# A minibinder at the strand edge of a Streptomyces immunity protein

Let's begin with a tryptophan. It sits in a loop beside an exposed β-strand of our target, immunity protein 50 of a Streptomyces polymorphic toxin system.

Here is the target: MGESDWTTILSSAGVMTDSYTSPPNLSECRLDYTQIDEREASVTLAFETSALPSNPPADWKGREYNTVEFYLKFTGVKKLRVAGWDFTVRDAEVTLSRCGDEGIRVSLATVGSHFDFMAAQALMPRMRSYLSAQE

And here is our starting minibinder, 68 residues long: DHWVTIIISADGKMRIVYEEDGDRYRVEFSVDGRSKVVVGEDARELFERLMEMTKPEMRRRLLELLDQ

The two are predicted to dock like this:
């Protein structure tokens, strides 16, 4: 599949796939932060997008919003490598791929920075909406 | 056991390091090069609150604490 449907890697993608017919490309979303949790052996990537869902969760109805924040949580993390730390560059490359029995390879890369790891499982535990004062 | 959680914004300018070592808790955080350390139960409570926030909310709260 040469399409950018990264949600097929998720063990549980319910709210994302229920809400978006075509999930936003991760490279077109803004990375807000990363969370590395040693106890859980987990990495969470928090993304922000102005791409609004065509079928939003019911509790968003009647609310005005222009921004969605969602979280990708990876568990069973191994082989974490970090070099540099500037992922605000517009051309940041985000790659999620299944690597056979080894799990999921996750890579964030810019010209001068990269952050990559292997994970056993990928989840999307949360999605939020709000108004951002941008324009 | 000693456990660490690290949160770093995409530009690296907001950073939170939370440590648990048995019943001892510590949060060190920085925004734009300004930093502060909180220890004890206050640190655990702060970190639990931060985990319920979006990034803009985290940044605002941390700046408020730095301005105290």
């Amino acid at each position: 599949m040469g399409e950018s449907d990264w949600t097929t890697i998720l063990s549980s993608a319910g709210v994302m796939t229920d809400s978006y017919t075509s999930p936003p490309n991760l490279s077109e979303c803004r990375l807000d932060y990363t969370q590395i949790d040693e106890r859980e052996a987990s990495v969470t990537l928090a993304f922000e997008t102005s791409a609004l869902p065509s079928n939003p969760p019911a509790d968003w109805k009647g609310r005005e919003y222009n921004t969605v924040e969602f979280y990708l949580k990876f568990t069973g993390v191994k082989k974490l490598r970090v070099a540099g730390w500037d992922f605000t560059v517009r051309d940041a490359e985000v790659t999620l791929s299944r690597c056979g029995d080894e799990g999921i390879r996750v890579s964030l890369a810019t010209v001068g920075s990269h952050f990559d790891f292997m994970a056993a499982q990928a989840l999307m535990p949360r999605m939020r909406s709000y108004l951002s004062a941008q324009e | 056991d000693h456990w660490v959680t690290i949160i770093i914004s995409a530009d690296g300018k907001m950073r939170i390091v939370y440590e648990e070592d048995g019943d001892r808790y510590r949060v060190e955080f920085s925004v734009d090069g300004r930093s502060k350390v909180v220890v004890g139960e206050d640190a655990r409570e702060l970190f639990e609150r931060l985990m319920e926030m979006t990034k803009p909310e985290m940044r605002r709260r941390l700046l408020e604490l730095l301005d105290q």

Every structure and effect we discuss is a model's prediction, and none has been checked by experiment.

That tryptophan is the target's W85. The binder's first strand pairs with the neighbouring target strand through backbone hydrogen bonds, while its helices and their connecting loop meet target residues Y33 and R128. We compare each mutant with the parent sequence, meaning the best design up to that point.

## The binder's loops and first helix

We start with T54V, in the loop between the binder's helices, where threonine rests against the target's R128. The mutant ranks far worse, and the model cannot place it with confidence. Valine is about the same size but has a methyl in place of the hydroxyl, so this loop may need a polar group.

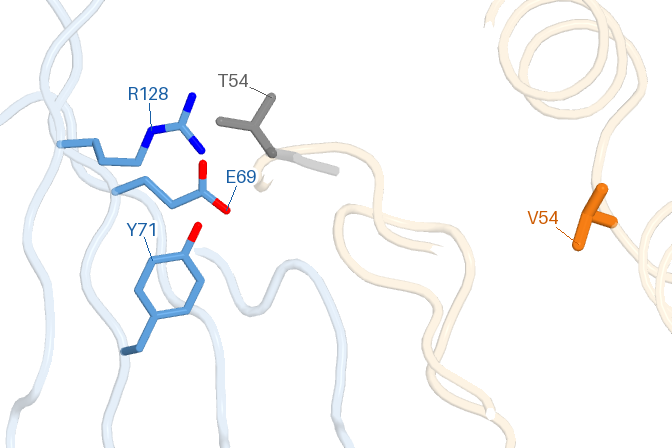
T54V laid onto the parent's pose, with the old side chain in gray, the new one in orange, and target residues E69, Y71 and R128 in blue. Here and below, any dashes link polar atoms that lie close in one sampled model; only those that persist from model to model count as bonds in the text.

Now take D11W, just past the binder's first strand, where aspartate touches the target's T88. Predicted affinity decreases sharply. The tryptophan lies against target R30 and R90, and the binder's S9 and A10 lose their hydrogen bonds to target W85 and F87, although other contacts form nearby. Perhaps removing the aspartate, or adding so much bulk, reshapes the loop.

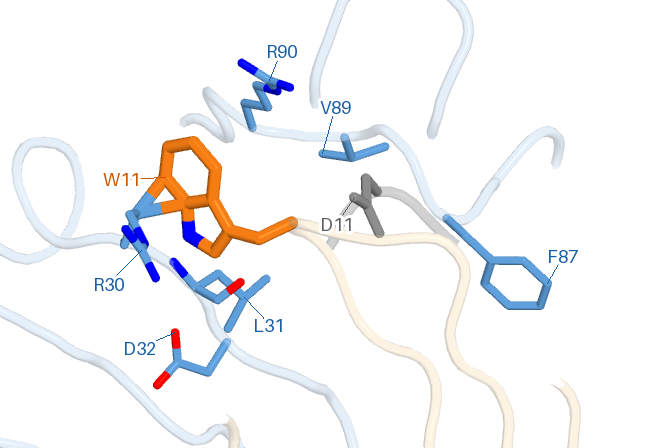
D11W, with the old binder laid onto the new pose, among target residues R30, L31, D32, F87, V89 and R90.

E45R reverses a charge on the binder's first helix, at a position with no lasting target contact. The swap is predicted to be tolerated, with no real gain, so we keep the parent sequence. The arginine finds no partner either. Notice that those same hydrogen bonds to target W85 and F87 disappear here too, so their loss alone probably doesn't explain D11W.

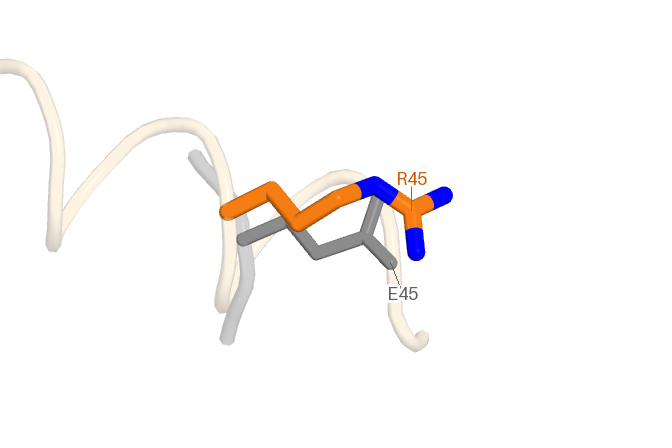
E45R, with no target residue near enough to be drawn.

What about S9E? This serine ends the binder's first strand and makes a backbone hydrogen bond with the target's W85. The modelled interface deteriorates badly, leaving no reliable arrangement of the two proteins. A longer, negative side chain may be hard to fit near the target's acidic D32.

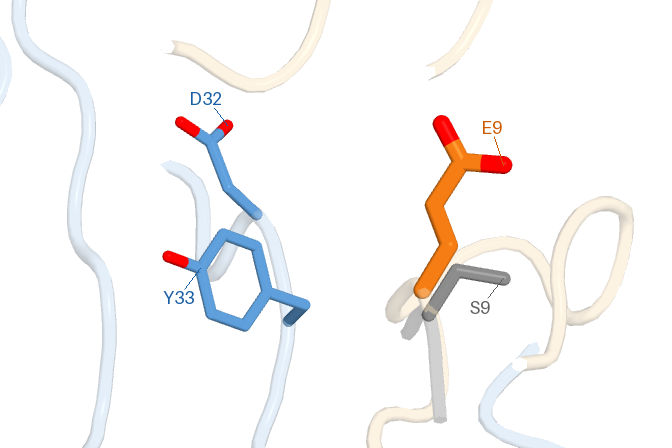
S9E beside target residues D32 and Y33.

## Along the paired strands

At the other end of that strand we have V4R. The binder's valine holds the target's E38 through backbone hydrogen bonds alone. This mutant ranks better and becomes the parent sequence. Arginine keeps those bonds, lies along E38 and forms a salt bridge with it. The likely benefit is a complementary charge at a position the backbone already holds in place.

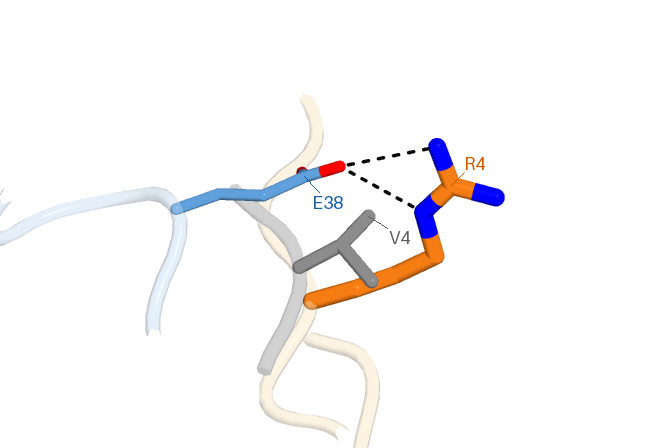
V4R beside target residue E38.

With R4 carried forward, consider E20W on the binder's second strand, where glutamate forms a salt bridge with the target's R39. Predicted affinity is essentially unchanged, and the parent sequence stays. Tryptophan makes no persistent contact with the target, which suggests that this salt bridge is dispensable. Exposed ion pairs often contribute little, because water competes for both charges.

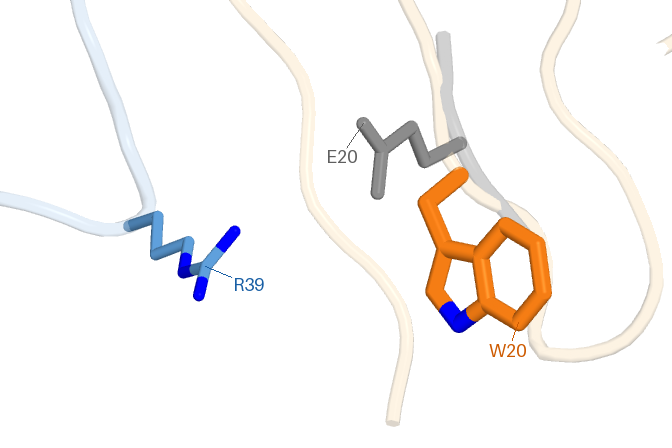
E20W near target residue R39.

I6R takes us to the middle of the binder's first strand, where isoleucine pairs backbone to backbone with the target's I36. The swap is predicted to be severely damaging, and no convincing complex emerges. Arginine offers the same backbone groups, so I would suspect the side chain: isoleucine is hydrophobic and β-branched, which suits a strand, while arginine is long and charged.

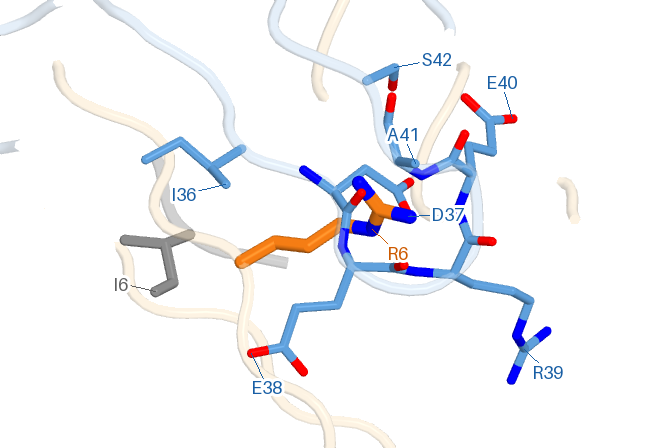
I6R laid onto the parent's pose, beside target residues I36 through S42.

I6E puts the opposite charge at that position, again across from the target's I36. It ranks far worse, with no dependable placement on the target. Since both signs of charge fare badly, the trouble plausibly lies in burying a charge or losing the isoleucine's shape.

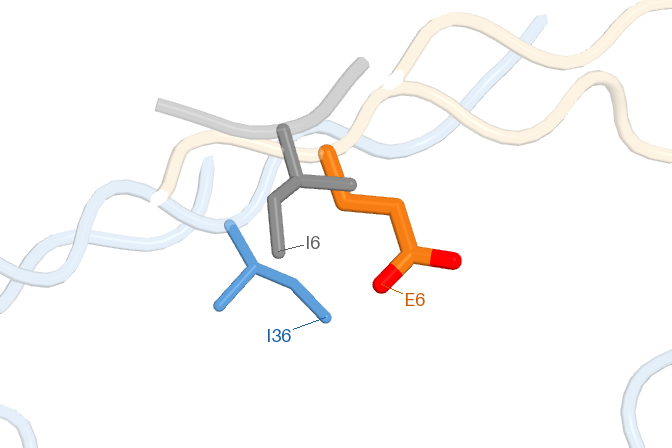
I6E beside target residue I36.

Next is W3L. The binder's tryptophan lies across the target's E38 and R39. With leucine, the modelled interface deteriorates markedly. The smaller side chain reaches only R39, the binder's R4 loses a backbone hydrogen bond to target E38, and the salt bridge from binder E20 goes too. The broad ring seems to cover the long target side chains and steady this end of the strand.

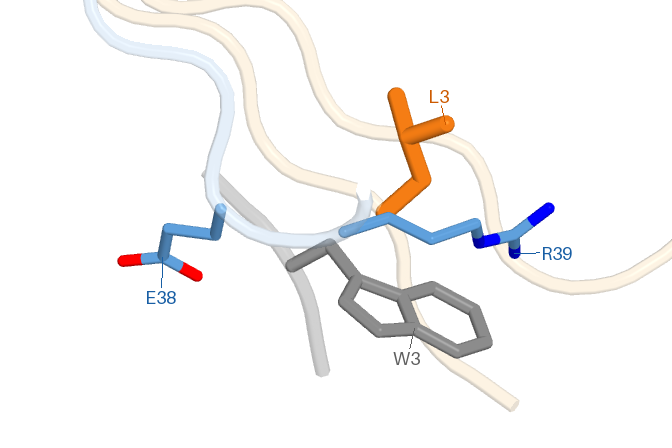
W3L against target residues E38 and R39.

R4Y and I7T come together. In the parent sequence, R4 pairs with the target's E38, and I7 sits against target Y33 and Q35. The combination is predicted to impair binding greatly, and the model settles on no clear complex. We have removed both a positive charge and some hydrophobic surface, and we cannot tell which matters more.

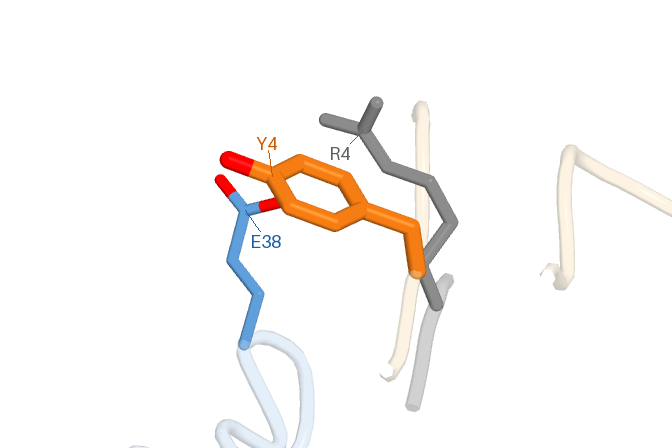
R4Y, from the mutant that also carries I7T, beside target residue E38.

## The strands and the loop between them

Let's turn to A10L. The binder's alanine nestles against target L31 and F87, while its backbone bonds to those of target D32 and F87. Predicted affinity decreases steeply, and the binder's position becomes uncertain. With the backbones so close, there may be room for a methyl group and little more.

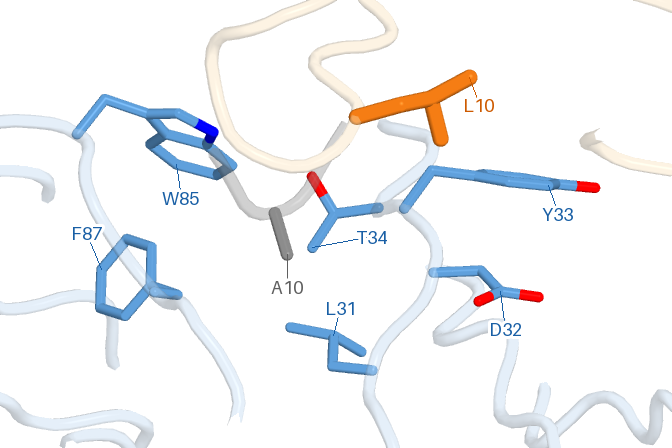
A10L laid onto the parent's pose, among target residues L31, D32, Y33, T34, W85 and F87.

Now we combine I6V, at the binder position paired with target I36, and E20K, at the glutamate that meets target R39. The mutant ranks far worse. Valine preserves the backbone pairing and lysine has no stable partner, while farther away the binder's M51, T54 and K55 lose contacts with target R126 and E69. Lysine might repel R39, or valine might leave a packing gap, but neither swap is tested alone.

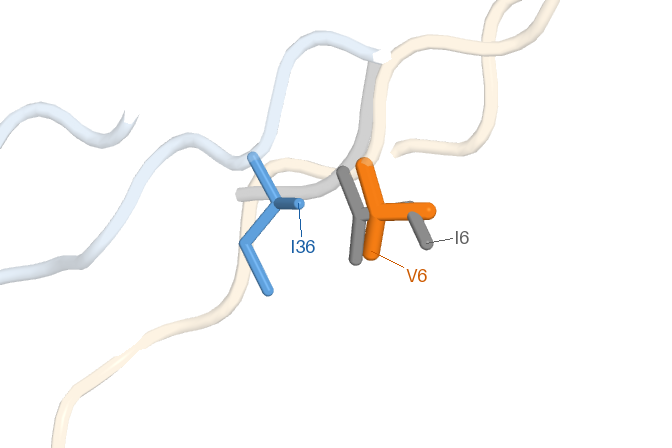
I6V, from the mutant that also carries E20K, beside target residue I36.

A10I arrives with M58L, changing the alanine beside target L31 and F87 and a methionine on the binder's second helix that touches target Y33. Together they are predicted to be highly damaging, and no trustworthy docked structure results. Crowding at position 10 would agree with A10L, though M58L may contribute.

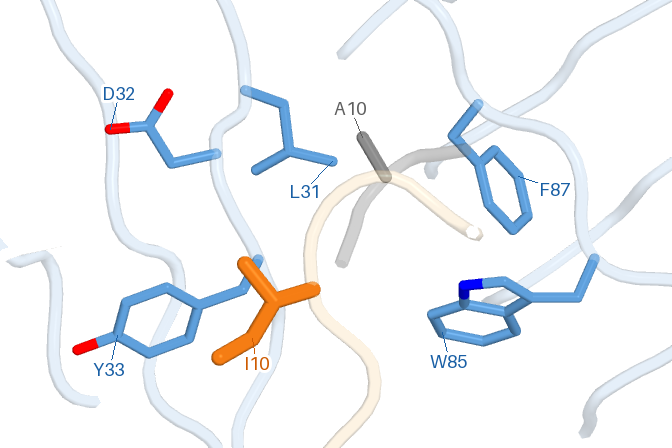
A10I laid onto the parent's pose, among target residues L31, D32, Y33, W85 and F87.

## Where the helices meet the target's sheet

Here we swap two neighbours, T54N and K55Y. In the current parent sequence, T54 touches target E69, R128 and Y130, while K55 lies against target D32 and Y33 and makes a backbone hydrogen bond to E69. The modelled interface improves, and both swaps join R4 in the parent sequence.

The binder's N54 touches only Y130, Y55 keeps the lysine's partners, and binder M51 loses a hydrogen bond to target R126, so the contacts alone don't explain the gain. Tyrosine may fit better against Y33, and asparagine may suit the loop while keeping it polar, but the credit belongs to the pair.

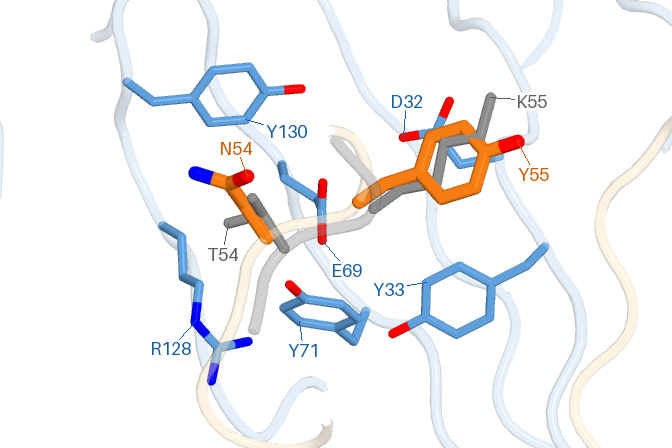
T54N and K55Y among target residues D32, Y33, E69, Y71, R128 and Y130.

## Around the target's tryptophan loop

I8K changes a binder isoleucine that leans on the target's W85 and pairs with the backbone of target T34. This mutant ranks worse. Lysine retains both interactions, while elsewhere binder T5 loses its hydrogen bond to target D37 and binder M51 regains its bond to target R126. Lysine's carbon chain probably stands in only partly for a branched hydrophobic group against the ring.

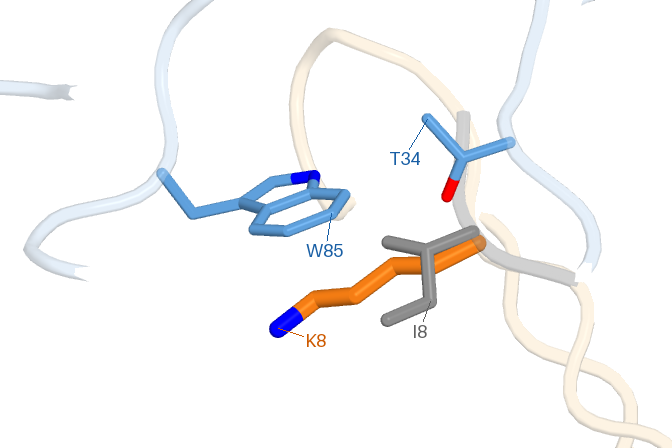
I8K beside target residues T34 and W85.

With D11A, we trim a binder aspartate that now only grazes target W85, D86 and T88. The swap is predicted to impair binding severely, and the model finds no secure placement. Such faint contacts don't account for that. Aspartate often stabilizes turns by bonding to nearby backbone, and that role would fit both this mutant and D11W.

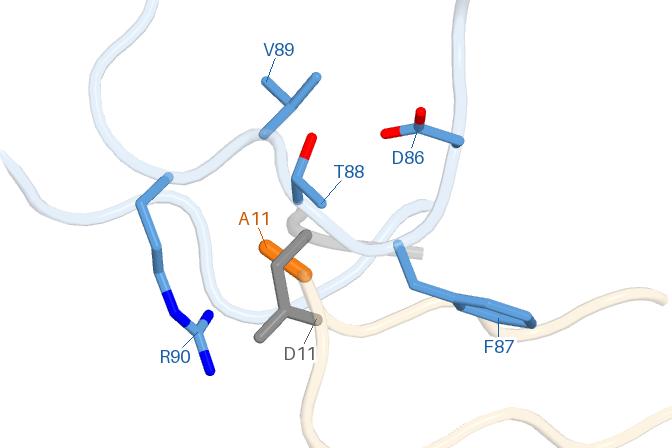
D11A near target residues D86, F87, T88, V89 and R90.

Consider A10V with M58Q. The binder's alanine is tucked against target L31 and F87, and its methionine meets target Y33. Predicted affinity decreases substantially. Valine sits against target D32 and Y33 instead, without the alanine's backbone bonds, and glutamine makes no lasting contact. The binder's W3, S9 and M51 also lose interactions. A larger residue at position 10 may displace the loop, although we cannot separate that from the loss of methionine.

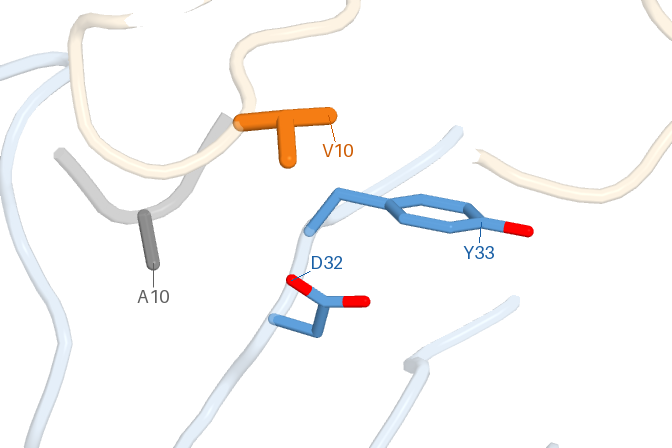
A10V, with the old binder laid onto the new pose, beside target residues D32 and Y33.

## The interface as a whole

Our best design carries V4R, T54N and K55Y. It ranks far better than the start, and its interface is predicted with confidence.

Here is its sequence: DHWRTIIISADGKMRIVYEEDGDRYRVEFSVDGRSKVVVGEDARELFERLMEMNYPEMRRRLLELLDQ

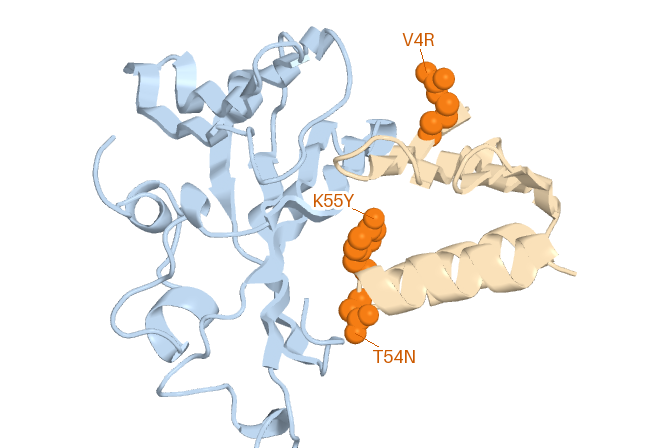
The final complex, with the target in pale blue, the binder in pale orange and the side chains changed by V4R, T54N and K55Y as orange spheres.

So what does this target want? The predictions favor a binder strand paired along target residues D32 to E38, with a broad aromatic ring at binder position 3 and an arginine at 4 to meet E38. They favor keeping isoleucine at 6 and 8, and perhaps at 7, which changes only in combination. The strand then runs into a compact loop with serine at 9, alanine at 10 and aspartate at 11.

On the helical side, they favor polar N54 together with aromatic Y55, facing the target's Y130 and Y33, while the case for methionine at 58 remains unresolved. Binder positions 20 and 45 each tolerate a swap, though a positive charge at 20 is suspect. What the predictions tell us to avoid is charge at binder positions 6, 8 or 9, a smaller side chain at 3, extra bulk at 10, valine at 54, and the loss of the aspartate at 11.